The surface this binder covered had a helical stretch bearing small and nonpolar side chains, a short strand with its backbone open to hydrogen bonding, and an acidic residue at either end of that strand. It belonged to a DUF3168 domain-containing protein from Paenibacillus, and the binder was a nanobody. All structures and changes in binding were computed by prediction, and none was measured at the bench.

Target sequence: MAVTANSVRTGMIAMLAAKLPAYDVIGDGPASGNDMQLLVELPAVSQTAMLGNMCSRTFGFAIHYSDGGGGAAELHGVAEQLYEALDQVDVGGVRYRTANMRHEVADGKLAFRFEMVMRLRRSEQELPKMGALEQEAGVK

Starting nanobody: QVQLVESGGGLVQPGRSLRLSCAASGYTIRDSLLAWYRQAPGKQRELVASIYSDGSTYYADSVKGRFTISRDNGKNTVYLQMNSLKPEDTAVYYCNVLGEGYWGQGTQVTVSS

Residues are numbered sequentially along each chain, without an antibody numbering scheme. At the start, binder L33 in CDR1 lay against target T10 and A14. Binder L47 in the framework and Y58 in CDR2 met target A18, while binder Y52 reached target M1. In CDR3, L98 rested on target A17, G99 made backbone hydrogen bonds with target V25 and G27, and E100 sat near the like charge of target D28. Framework W103 lay against target D24 and hydrogen bonded to it. Each candidate was compared with the baseline, the best design up to that point.

In this binder, the CDR2 edits S50M, Y52F and D54N together boosted predicted binding. Binder S50 had made no lasting contact, whereas M50 reached target A14. Binder position 52 moved from target M1 to T10 and A14, position 54 traded a faint touch on target M1 for one on M130, and binder L98 gained target I13. More nonpolar cover for the helix plausibly helped, though no edit could be credited alone. This candidate became the baseline.

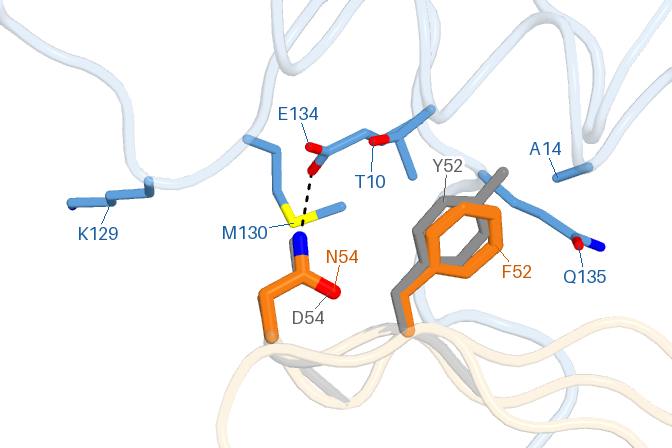
Y52F and D54N near target T10, A14 and M130, with the old binder overlaid on the new placement, old side chains gray, new ones orange and target residues blue. Throughout, dashed lines are the polar contacts of just the one model drawn; the discussion ignores those that don't recur across predictions.

N96D in CDR3 was predicted to render the binder far less potent than the baseline. Binder N96 had no lasting target contact, and with aspartate there the nanobody could not be placed reliably. A new negative charge near target D24 may have been unfavorable, but the contacts did not establish a cause.

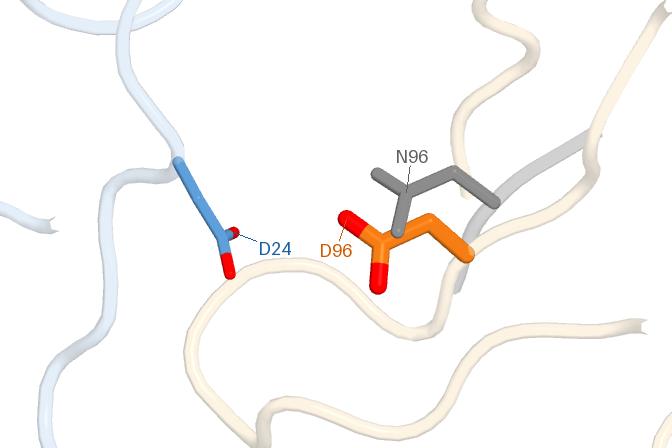
N96D beside target D24.

When N54Y was applied in CDR2, the modelled association with the target strengthened. Binder N54 had only grazed target M130, whereas the tyrosine settled against target M1. An aromatic ring offers methionine a broad surface, which probably outweighed the loss of the contact between binder L98 and target I13. Y54 was carried forward.

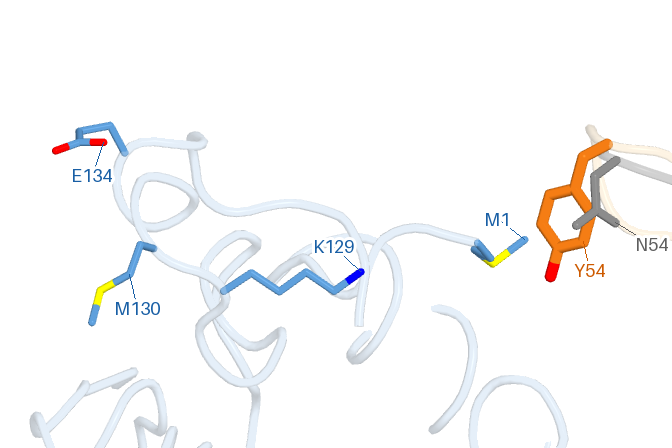
N54Y with target M1, K129, M130 and E134.

For L98V with G99S, both in CDR3, predicted binding went down sharply. Binder L98 had covered target A17 while G99 paired with the backbone of target V25 and G27, and the candidate had no dependable placement. Valine has a shorter reach than leucine, and serine permits fewer backbone shapes than glycine, so either could have disturbed the loop.

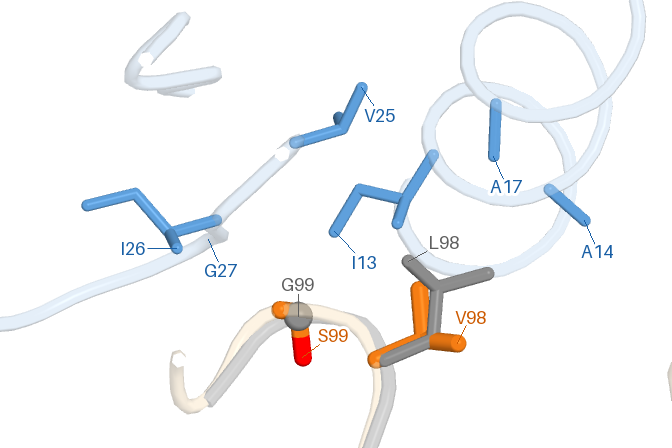
L98V and G99S, overlaid on the earlier design's placement, near target A17, V25 and G27.

Upon S53A in CDR2, the complex was predicted to form about as readily as before. Neither serine nor alanine kept a contact with the target, so the hydroxyl apparently mattered little. The baseline kept its serine.

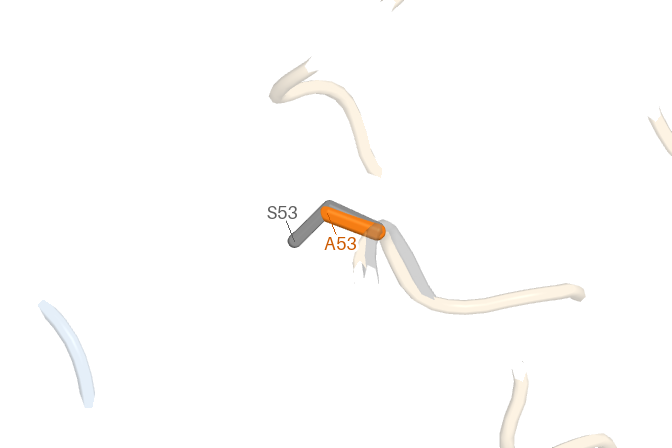
S53A, with the old binder overlaid on the new placement and no target residue close enough to draw.

In this binder, L33K in CDR1 with E100V in CDR3 greatly reduced predicted binding. Binder L33 had rested on target A14, and E100 had brushed target I26. No credible arrangement of the complex emerged. Burying a charged lysine against a nonpolar helix face would be costly, although the valine's share could not be separated.

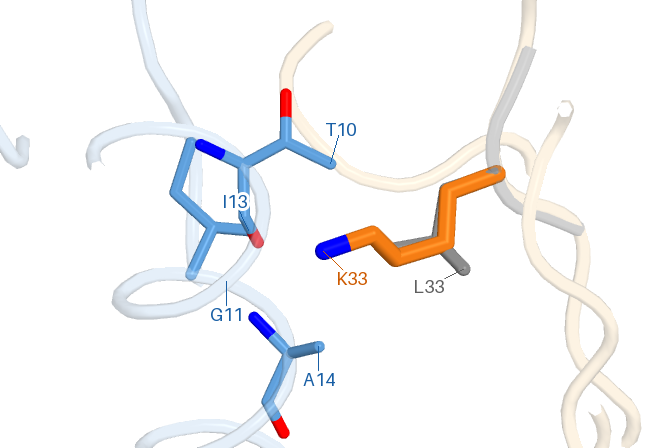
L33K, overlaid on the earlier design's placement, near target T10, I13 and A14.

L33G alone was expected to leave the binder far less potent. Glycine removed the side chain that had covered target A14, and the nanobody no longer had a clear position on the target. This single edit suggested that the leucine was important, whether for filling space against the helix or for supporting the neighboring loops.

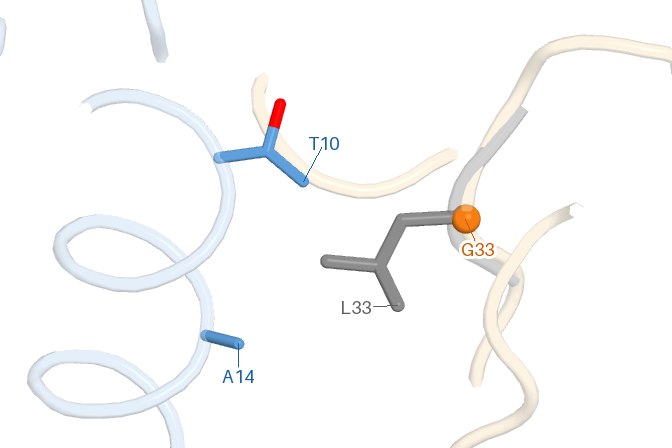
L33G, overlaid on the earlier design's placement, near target T10 and A14.

When S53A and E100R were applied together, predicted binding strengthened. Binder position 53 still made no lasting contact. Binder E100 had brushed target I26, and R100 lightly touched both I26 and D28. Since S53A alone had been neutral, the arginine was the likely cause. Replacing a negative charge with a positive one near target D28 made electrostatic sense, even without a salt bridge. Both edits entered the baseline.

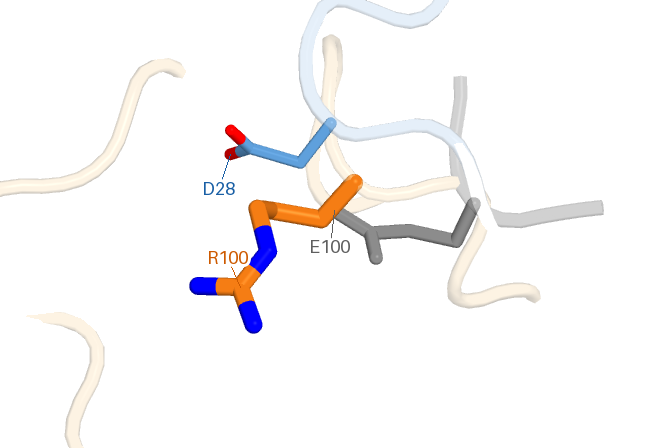
E100R beside target D28.

With L33I, G99A and R100L, predicted binding fell steeply. In the baseline, binder L33 met target A14, G99 bonded to the backbone of target V25, G27 and D28, and R100 skimmed target I26 and D28. The candidate could not be positioned with confidence. It had changed the branching at the helix, restricted the CDR3 backbone and removed a positive charge all at once, so the cause stayed unresolved.

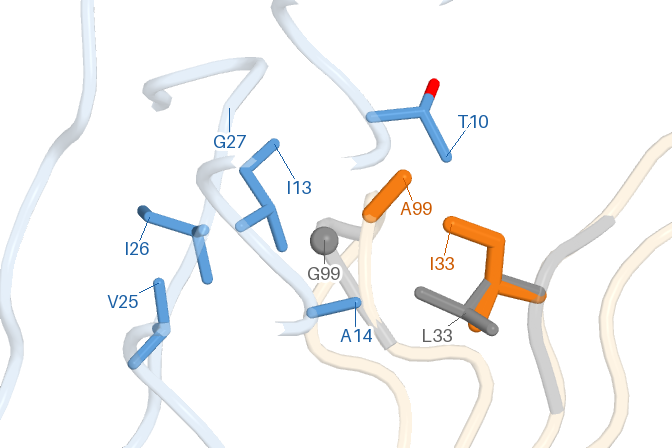
G99A and L33I, overlaid on the earlier design's placement, near target A14, V25 and G27.

Upon F52L, Y58G and R100G, the complex was predicted to form far less readily. Binder F52 had covered target T10 and A14, Y58 had covered target A18, and R100 had lain near target D28. All these side chains shrank, and no reliable binding arrangement remained. Losing aromatic surface at both ends of the helical patch was a plausible reason, as was losing the charge.

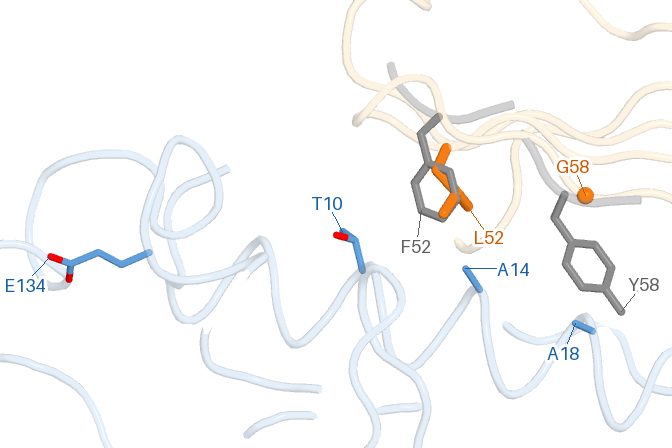
F52L and Y58G near target T10, A14 and A18.

In this binder, G101N in CDR3 cut predicted binding severely. Binder G101 had grazed target D24 and I26. The asparagine pressed against I26, and framework R45 gained a salt bridge to target D24, but binder W103 lost both its hydrogen bond and its packing there. A side chain at position 101 apparently rearranged this edge of the interface, and the new contacts did not compensate.

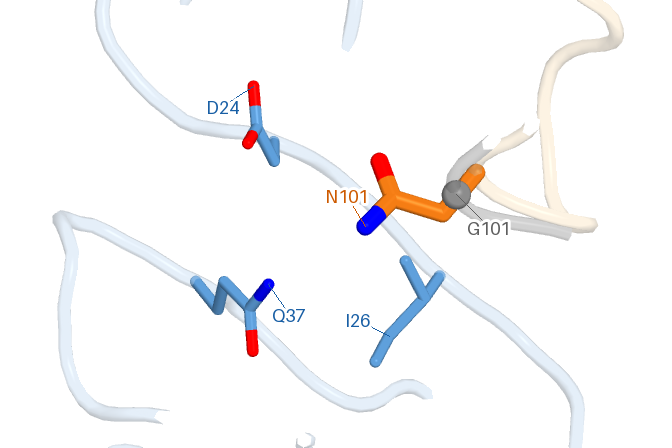
G101N with target D24, I26 and Q37.

Y54R, L98F and R100F were predicted to make the binder much less potent. The nanobody also docked differently. Binder position 54 left target M1 and M130 for faint contacts with target D35, D67, G68 and E74. Binder position 98 moved from target A17 to Q81, and F100 kept no contact where the arginine had skimmed target I26 and D28. These new neighbors probably reflected the loss of the original fit, for which no single edit could be blamed.

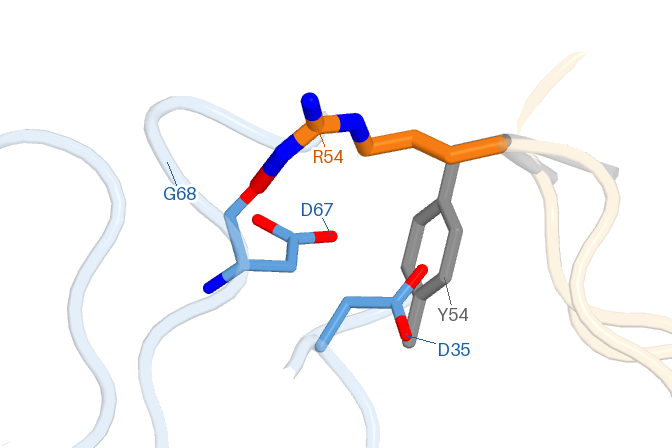
Y54R, with the old binder overlaid on the new placement, near target D35, D67 and G68.

When F52H and L98M were applied, the modelled association weakened greatly. Binder F52 had lain on target T10 and A14, and L98 on target A17, but the candidate found no trustworthy placement. Histidine is more polar than phenylalanine and methionine more flexible than leucine, so either might have fitted the helix less snugly.

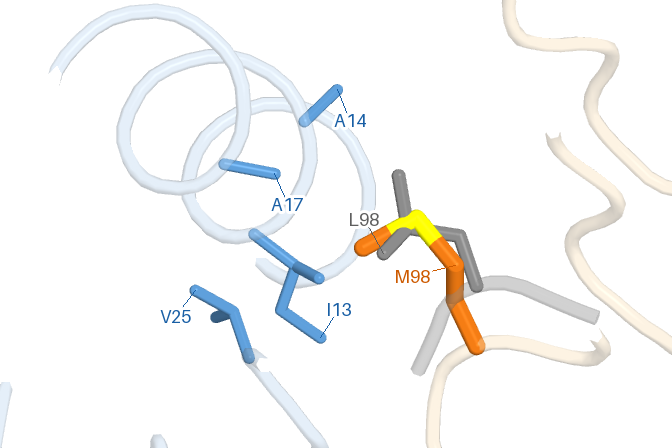
L98M near target I13, A14, A17 and V25.

For L33W with the CDR2 edit S56M, predicted binding dropped a long way. Binder W33 extended the leucine's contact with target A14 to include T10 and G11, while position 56 stayed out of steady contact. However, binder F52 lost target T10 and A14, and binder L98 lost target A17. The large ring seemed to crowd its neighbors off the helix, though it was not tested alone.

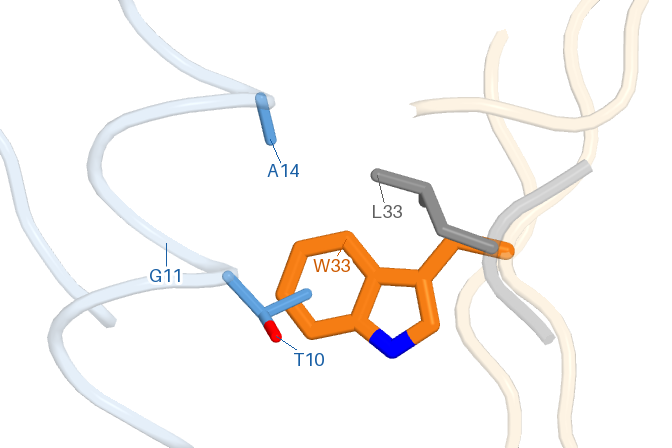
L33W against target T10, G11 and A14.

Upon M50Y, F52L and G99S, the complex was expected to form much less readily. Binder Y50 kept the methionine's contact with target A14, but L52 lost A14 and only grazed target T10. Binder S99 retained the glycine's backbone bonds, extended them to target G29, added hydrogen bonds to target G27 and D28, and met target I13. Thinner cover of the helix may have outweighed these gains, but the contacts alone did not explain so large a fall.

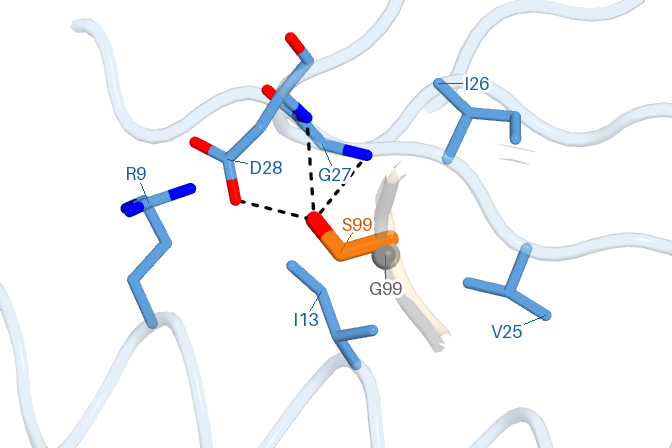
G99S among target I13, V25, G27 and D28.

The best design overall carried S50M, Y52F, S53A, D54Y and E100R. Its predicted binding was far better than that of the starting nanobody, and its interface was modelled with moderate confidence.

Final nanobody: QVQLVESGGGLVQPGRSLRLSCAASGYTIRDSLLAWYRQAPGKQRELVAMIFAYGSTYYADSVKGRFTISRDNGKNTVYLQMNSLKPEDTAVYYCNVLGRGYWGQGTQVTVSS

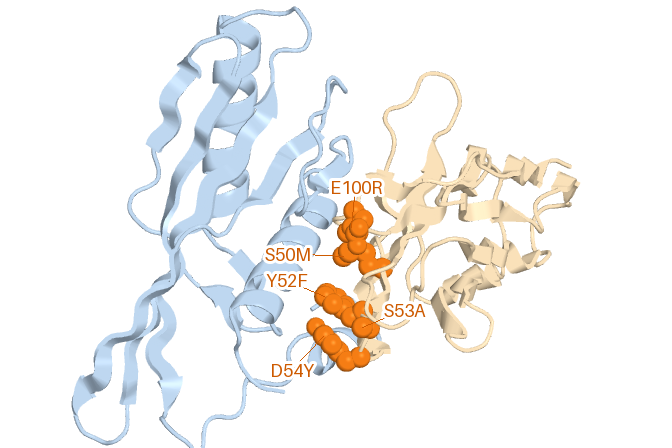
The whole final complex, with the target pale blue, the binder pale orange and side chains that differ from the start as orange spheres.

The predictions favored close nonpolar cover of the target helix at T10, A14, A17 and A18. On the binder, this came from leucines at 33, 47 and 98, methionine at 50, phenylalanine at 52 and tyrosine at 58, with another tyrosine at 54 for target M1 and M130. Along the target strand, they favored binder G99 for backbone pairing, G101 beside it and W103 against target D24. Near target D28, arginine at binder position 100 was preferred to glutamate.

The clearest things to avoid, each tested alone, were removing the side chain at binder position 33, placing aspartate at 96 and placing asparagine at 101. Other replacements at 33, 98 and 99, and leucine or histidine at 52, also fared badly, but only in combination with further edits. Added contacts were not favored when established ones were lost along the way.